The target is uridine kinase from Bacillaceae, possibly a single domain of it: MDNKVIVIGAVAGGGKTTITNHLVNCFTNAKALYFDDYDFDGPNDIISWVNNGADYNDWDLQPLLADVNVLKDRYRFIIVDYPFAYQNKQLSPLIDLAVFIDTPLDIALARRILRDDQNKLTEQIFTDLGHYLDAGRDGYTQMLKCIKPNSDVVINGCQSVKAITDEIIMHMMRSNVDHC

The starting nanobody, numbered sequentially like the target: QVQLVESGGGVVQPGRSLRLSCAASGSNYVILLMGWYRQAPGKQRELVASILTSNGITNYADSVKGRFTISRDNSKNTMYLQMNSLKPEDTAVYYCYANAINRALYLFGTSDAYWGQGTQVTVSS

Co-folded model of the target and the binder:
């Protein structure tokens, strides 16, 4: 079976989960996986890991990799909500298309708060904003610097869900597979 | 998962003191904030005090300012609530509370809320 593994990246609030869900629903032969559903083995001291360059290869993604390999026997499209594009050596060889949804950080932050604040205590919202200022914004800036350029396709995240997904489908349906 | 275990509750006379402790444990998480909520019979759960793990900034409910002090041992995921000059209106179940983020999502994610089982504080003559 000719299958493709498509990874969808964005900063938090940038649309990657919404787009992943919409894409899966466009096909009867697609299945989605979500990075956030896993507990990965990796560095114990996170502050030290961040300060030493936040190397994404320090995380063992085997649980996600195993699920991708199982689904490749059953589905034409495996769509993964996934932040690293080609930067992690375990998953990189399985990726056929890396898409980055390019949403400005201020819009992504506002979307995240408006979407998430319905079910959060005020303390959670303020804690998450504080974390954003202490670490998260720098992480997203690094993602824009290193992950976005490492992606095959960069799509404007300010478009409608339909416009973004139609553009992704166009790339998913290309017959040739680039060799790196 | 983060697990939170409270200790130090009890029955005391007005004007006396208690010290609550909360130990946080768990793998694959980073604690961003720890705090105490309380719930009196027939009332909503309310914030008492909180402390940010990154810089130690504290927040207190107006009703406890000057009487209660929150602190944290930076080398442990353990926090304390020193409750001085206790009043009958301080009677409640006190819940340890934490916001924590999955380690792999530290740069990209948001926190989840975690709660202890609660410890009873009763202030009565």
């Amino acid at each position: 079976m000719d299958n493709k593994v498509i990874v969808i990246g964005a900063v938090a609030g940038g649309g990657k989960t919404t787009i992943t869900n919409h894409l899966v629903n466009c096909f009867t032969n697609a299945k989605a996986l979500y990075f956030d559903d896993y507990d990965f083995d990796g560095p114990n001291d996170i502050i030290s890991w961040v300060n030493n360059g936040a190397d994404y290869n320090d995380w063992d993604l085997q649980p996600l990799l195993a699920d991708v390999n199982v689904l490749k026997d059953r589905y034409r499209f495996i769509i993964v909500d996934y932040p690293f594009a080609y930067q992690n050596k375990q998953l990189s060889p399985l990726i056929d298309l890396a898409v980055f949804i390019d949403t400005p950080l201020d819009i992504a932050l506002a979307r995240r708060i408006l979407r998430d604040d319905q079910n959060k205590l005020t303390e959670q919202i303020f804690t998450d904003l504080g974390h954003y200022l202490d670490a998260g914004r720098d992480g997203y800036t690094q993602m824009l610097k290193c992950i976005k350029p490492n992606s095959d396709v960069v799509i404007n995240g300010c478009q409608s869900v339909k416009a973004i997904t139609d553009e992704i489908i166009m790339h998913m349906m290309r017959s040739n597979v680039d060799h790196c | 998962q983060v697990q939170l275990v409270e200790s130090g509750g009890g029955v005391v006379q007005p004007g006396r003191s208690l010290r609550l402790s909360c130990a946080a444990s768990g793998s694959n998480y980073v604690i961003l904030l720890m705090g105490w909520y309380r719930q009196a019979p027939g009332k909503q759960r309310e914030l008492v005090a909180s402390i940010l793990t990154s810089n130690g900034i504290t927040n207190y409910a107006d009703s406890v300012k000057g009487r209660f002090t929150i602190s944290r041992d930076n080398s442990k995921n353990t926090m304390y609530l020193q409750m001085n000059s206790l009043k009958p209106e301080d009677t409640a179940v006190y819940y340890c509370y934490a916001n924590a983020i999955n380690r792999a999502l530290y740069l990209f994610g948001t926190s989840d809320a975690y709660w202890g089982q609660g410890t009873q504080v009763t202030v009565s003559s």

All structures and binding effects here are model predictions, so experiments could show something different.

## Step 1: L107->V

A quick pass on L107->V in CDR3 predicted weaker binding. Leucine had rested against the target's V50, A135 and G139, and the shorter valine lost A135, suggesting that this spot needs some reach. Binder residues V30 and R103 also lost contacts, and the starting design remained the running best.

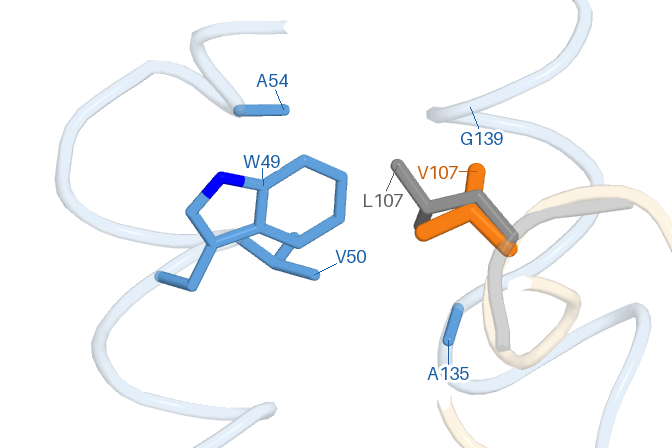
L107->V near the target's V50, A135 and G139, with the old side chain gray, the new one orange and target residues blue. Each close-up shows one of several predicted models, with close polar atoms joined by dashes; the text counts only contacts that most of the models share.

## Step 2: Y106->F

When it came to Y106->F in CDR3, predicted binding got far worse. Tyrosine had lain against the target's I46, I47, V50, H131 and A135, with its backbone hydrogen-bonded to H131. The variant could not be placed reliably and was dropped. Only a hydroxyl was removed, and the old contacts don't explain why that mattered so much.

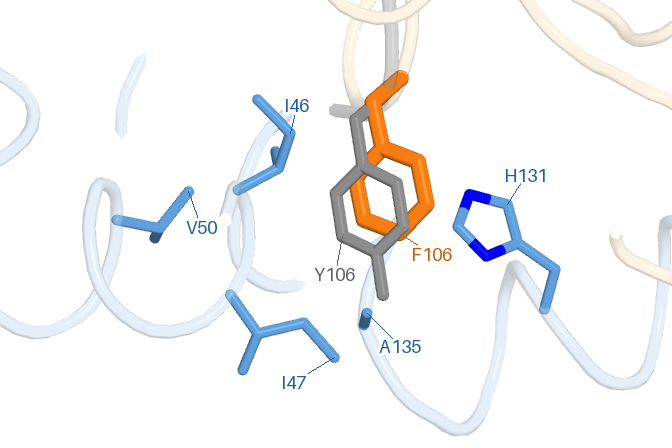
Y106->F beside the target's I46, I47, V50, H131 and A135.

## Step 3: A104->F

The binder carrying A104->F in CDR3 outperformed the running best in predicted binding. Alanine had touched only the target's W59. Phenylalanine also reached F35, F40 and Y56, and its backbone hydrogen-bonded to Y56, so the ring probably filled an aromatic pocket that a methyl group had left mostly empty. The binder's N28 gained a hydrogen bond to target D39, and this became the running best.

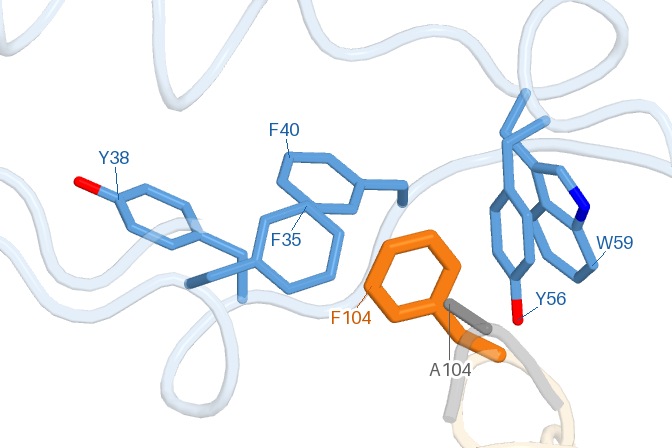
A104->F among the target's F35, F40, Y56 and W59.

## Step 4: N102->K and L107->F

Checked together in silico, the CDR3 edits N102->K and L107->F looked like an upgrade. Asparagine had only grazed the target's D39, whereas lysine hydrogen-bonded to the backbone of D36 and Y38, in an acidic stretch that should suit a positive charge.

Phenylalanine kept leucine's contacts with target W49, V50 and A135 and added A54 and G139, though the binder's Y106 lost target I47. Both edits were carried forward, and neither can be credited alone.

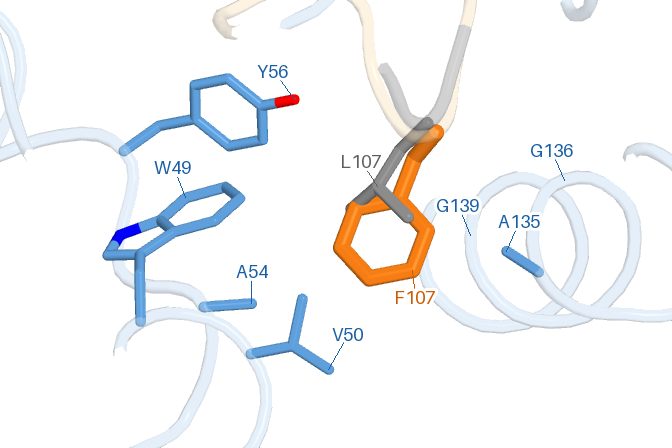
L107->F near the target's W49, V50, A54, A135 and G139.

## Step 5: L32->H

With L32->H applied in CDR1, binding was predicted to weaken sharply. Leucine had covered the target's T127 and H131, but histidine kept only H131. The binder's L33 and N99 lost T127 too, and its R103 lost target I46. A flat, polar ring may fit this helix face less well than a branched aliphatic chain, and leucine stayed.

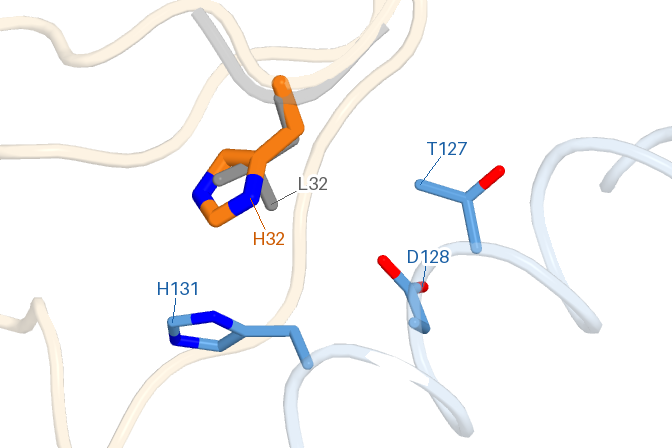
L32->H beside the target's T127, D128 and H131.

## Step 6: V30->I and S111->R

A quick pass on V30->I in CDR1 with S111->R in CDR3 predicted much poorer binding. Valine had touched the target's I46, while serine had hydrogen-bonded to D128 through its side chain and to Q124 and D128 through its backbone. No trustworthy pose emerged, and both edits were dropped. Arginine might have been too large for that close fit, but the isoleucine could also have been responsible.

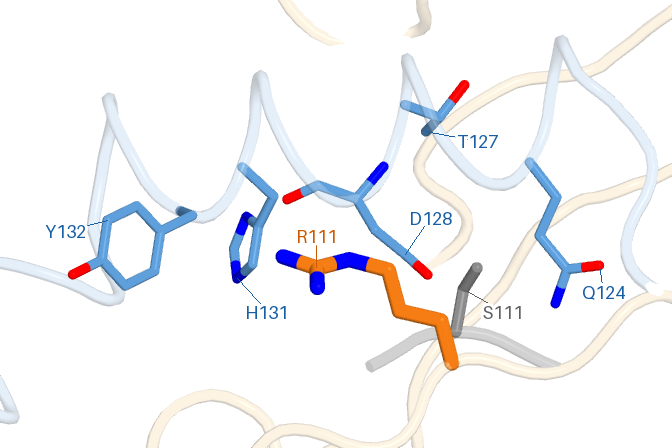
S111->R, with the variant laid onto the earlier design's pose, near the target's Q124, D128 and H131.

## Step 7: A113->S

As for A113->S in CDR3, predicted binding stayed about where it was. Alanine had brushed the target's Q124, and serine hydrogen-bonded to it, while the binder's F107 picked up target Y56. A peripheral hydrogen bond may do little more than replace one to water. The running best kept its alanine.

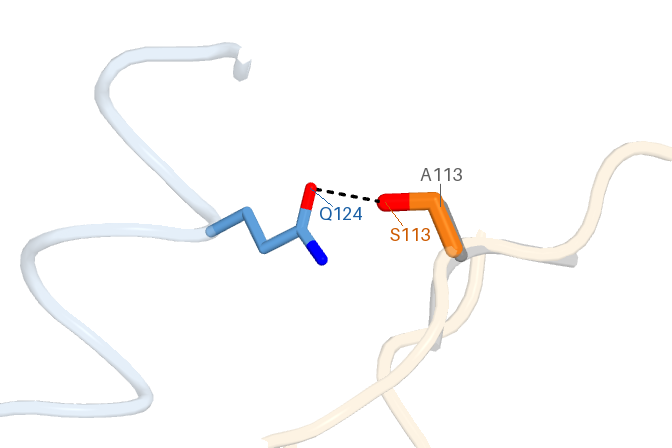
A113->S next to the target's Q124.

## Step 8: R103->D

The binder with R103->D in CDR3 roughly matched the running best in modelled binding. Aspartate lost arginine's hydrogen bonds to the target's N44 and the P43 backbone but still lay against I46 and W59. Since even a charge reversal was tolerated, those bonds probably contributed little. The edit was not kept.

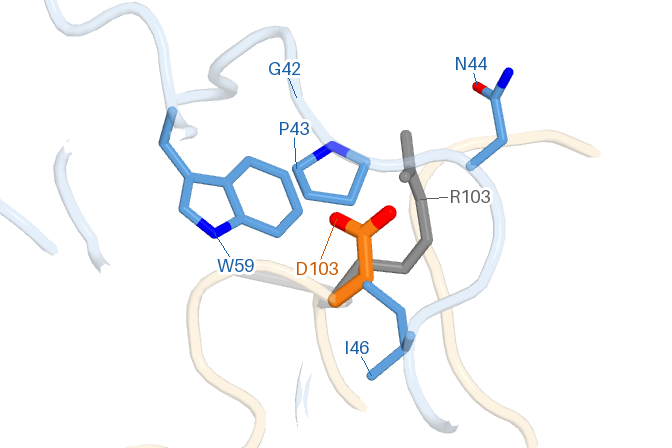
R103->D near the target's P43, N44, I46 and W59.

## Step 9: F107->W

Checked in silico, F107->W in CDR3 looked like a downgrade. Tryptophan retained the target's V50, A54, A135 and G139 but traded W49 for Q142. Together with the valine result, this suggested a size window, with valine too short and tryptophan too bulky to sit well. Phenylalanine stayed.

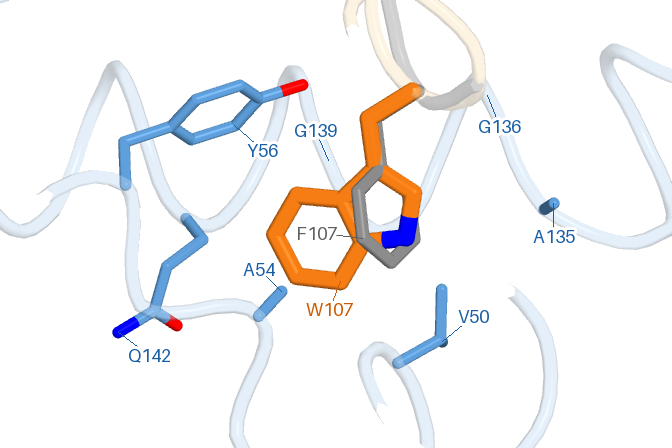
F107->W among the target's V50, A54, A135, G139 and Q142.

## Step 10: F104->Y

When F104->Y was applied in CDR3, predicted binding was essentially unchanged. Tyrosine preserved the packing against the target's F35, Y38, F40 and W59 and added hydrogen bonds to the backbone of F35, D36 and Y38. The cost of stripping water from the hydroxyl may have cancelled that gain, leaving the ring as the useful part. F104 was retained.

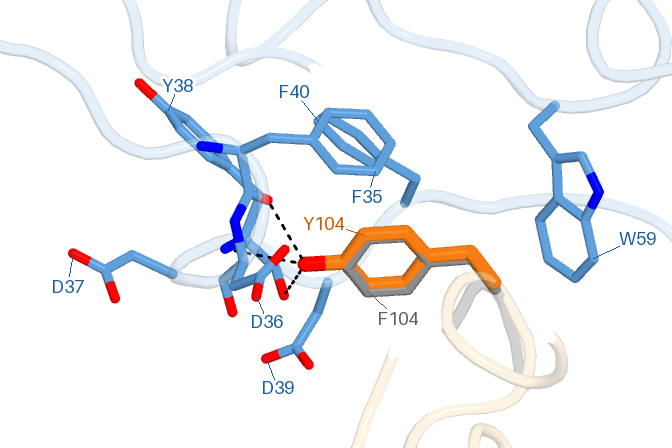
F104->Y among the target's F35, D36, Y38, F40 and W59.

## Step 11: L52->I

A quick pass on L52->I in CDR2 came out neutral for predicted binding. Leucine had only skimmed the target's T127, and isoleucine made no consistent contact, so there was probably little to lose. The running best was unchanged.

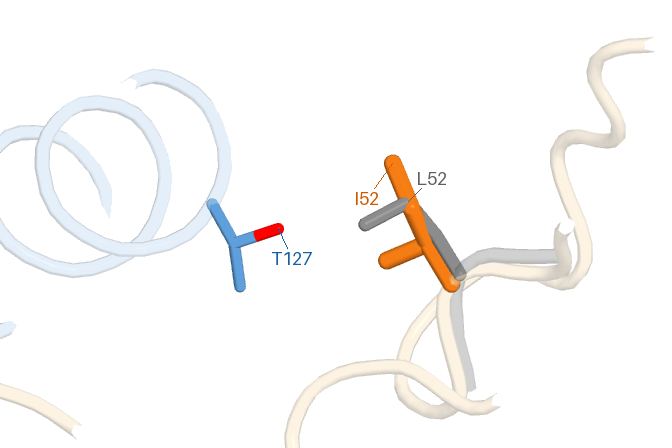
L52->I near the target's T127.

## Step 12: R103->K

When it came to R103->K in CDR3, computed binding held about level. Lysine gave up arginine's bond to the target's P43, hydrogen-bonded to the N44 backbone and still touched I46 and W59. As with aspartate, the end of this side chain seemed to matter little, and arginine stayed.

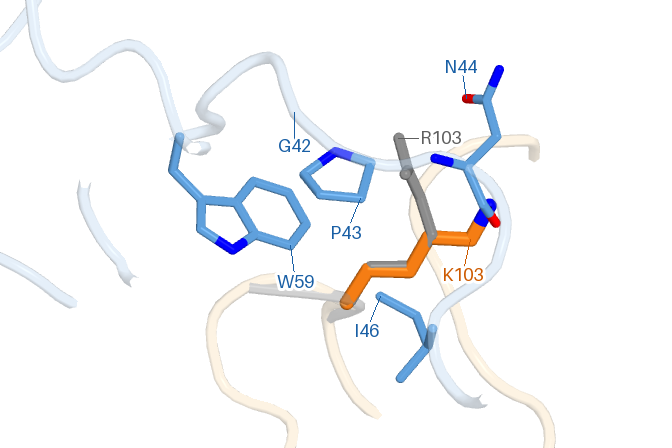
R103->K near the target's P43, N44, I46 and W59.

## Step 13: L32->F and I101->L

The binder carrying L32->F in CDR1 and I101->L in CDR3 fell far short of the running best in predicted binding. Phenylalanine kept the target's H131 but lost T127, while position 101 only grazed H131 before and after. The binder's Y97 and N99 shifted toward target E123 and Q124, losing L121 and T127 respectively.

The echo of L32->H makes a ring at position 32 the likelier cause, though this pair didn't isolate it. Both edits were dropped.

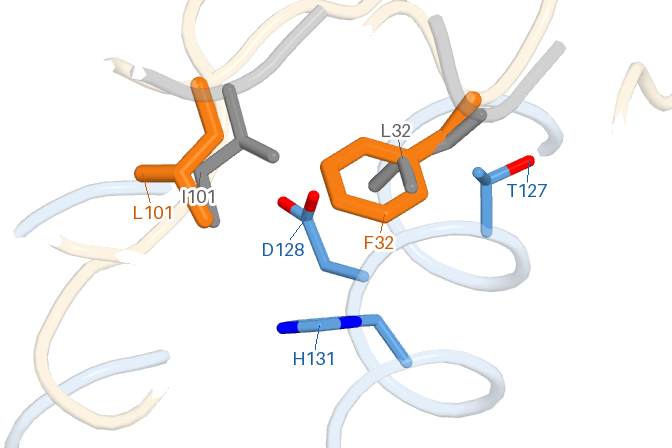
L32->F and I101->L near the target's T127, D128 and H131.

## Step 14: D112->W

Checked in silico, D112->W in CDR3 looked like a step down. Both side chains made only glancing contact with the target's Q124, so the large ring found nothing to bury itself against. Any harm was perhaps indirect, since the binder's L33 and T110 lost target T127 and D128 respectively, although its F107 gained target Y56. Aspartate stayed.

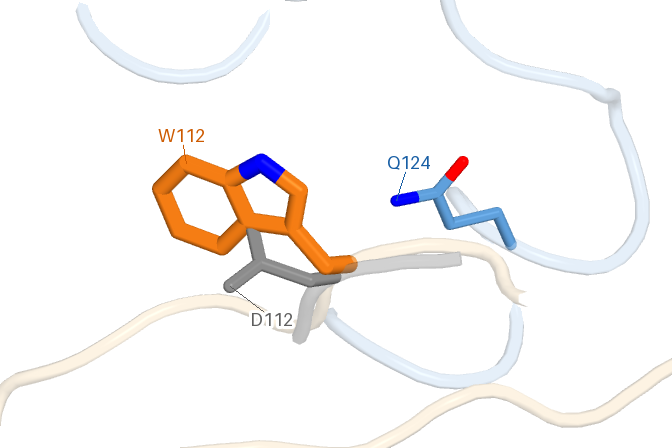
D112->W next to the target's Q124.

## Step 15: N99->F

With N99->F applied in CDR3, binding was predicted to strengthen. Asparagine had touched the target's Q124 and hydrogen-bonded to T127. Phenylalanine gave up that bond but spread across L121, E123, Q124 and T127, probably covering leucine and the carbon portions of the polar side chains.

The binder's Y97 swapped its contact with target L121 for a hydrogen bond to E123, and its T110 gained one to target K120. This became the running best.

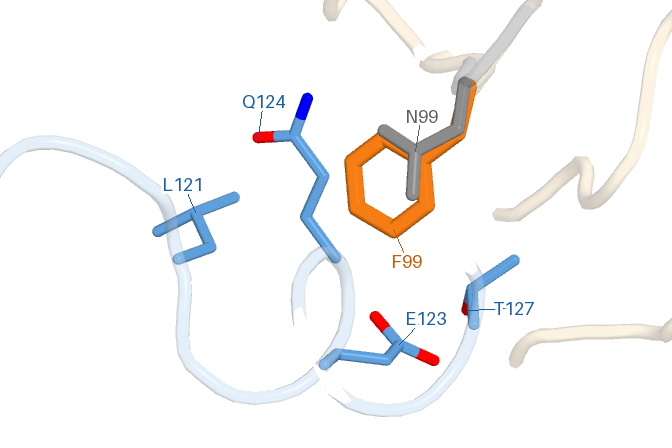
N99->F against the target's L121, E123, Q124 and T127.

## Step 16: Y106->N

A quick pass on Y106->N in CDR3 predicted a large loss of binding. Tyrosine had bridged the target's I46, V50, H131 and A135, whereas asparagine held no stable contact. The binder's K102 and F104 also lost target Y38. With phenylalanine having fared badly too, the position seemed to need the whole tyrosine side chain, which was retained.

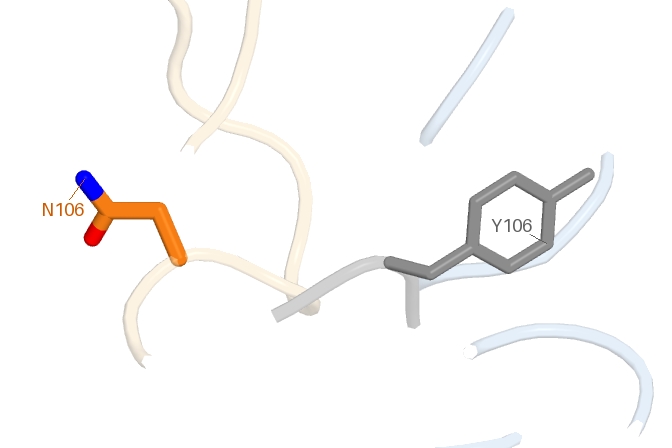
Y106->N with the old binder laid onto the new pose, where no target residue is close enough to be drawn.

## Step 17: F99->Y

When it came to F99->Y in CDR3, predicted binding got worse. Tyrosine hydrogen-bonded to the target's K120 and D128 but lost L121 and E123, and the binder's T110 lost target R112, K120 and D128. The hydroxyl may have pulled the ring out of position and taken over T110's partners. Phenylalanine stayed.

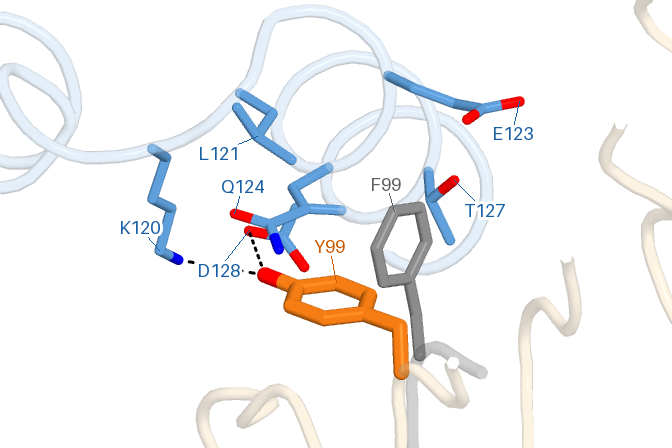
F99->Y near the target's K120, L121, E123, Q124, T127 and D128.

## What the target wants

The best design came from step 15 and combined N99->F, N102->K, A104->F and L107->F. It had a confidently modelled interface and was predicted to bind far better than the start.

Its sequence: QVQLVESGGGVVQPGRSLRLSCAASGSNYVILLMGWYRQAPGKQRELVASILTSNGITNYADSVKGRFTISRDNSKNTMYLQMNSLKPEDTAVYYCYAFAIKRFLYFFGTSDAYWGQGTQVTVSS

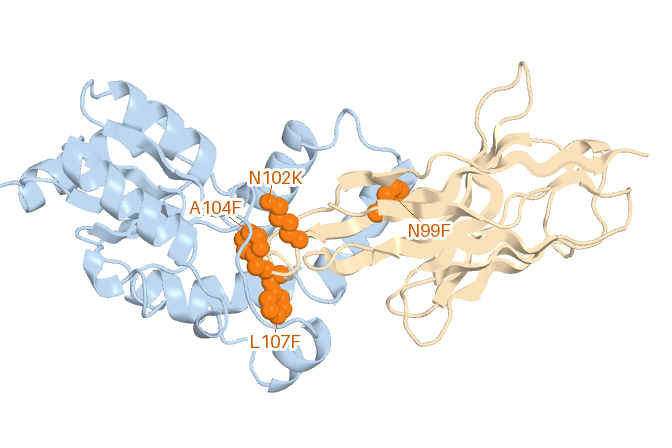
The whole final complex, with the target pale blue, the binder pale orange and side chains that differ from the start as orange spheres.

The predictions favor an interface carried by an aromatic-rich CDR3. On the binder, that means phenylalanine at 99 over the target's L121 to T127 stretch, phenylalanine or tyrosine at 104 in the pocket around target F35 and W59, and tyrosine at 106. Phenylalanine at 107 and lysine at 102, which ended up salt-bridged to target D39, were favored as a pair.

Leucine at binder position 32 looks worth preserving. So do the binder's S111, bonded to target Q124 and D128, and its F108, nestled among target Y56, F84, Y140 and M143, though the former was never changed alone and the latter never at all. Binder positions 52, 103 and 113 tolerated the edits tried.

The predictions argue against rings at 32, valine or tryptophan at 107, tryptophan at 112 and giving up Y106. Extra hydrogen bonds at 99, 104 and 113 brought no predicted gain, so well-fitted nonpolar packing looks like the better thing to pursue.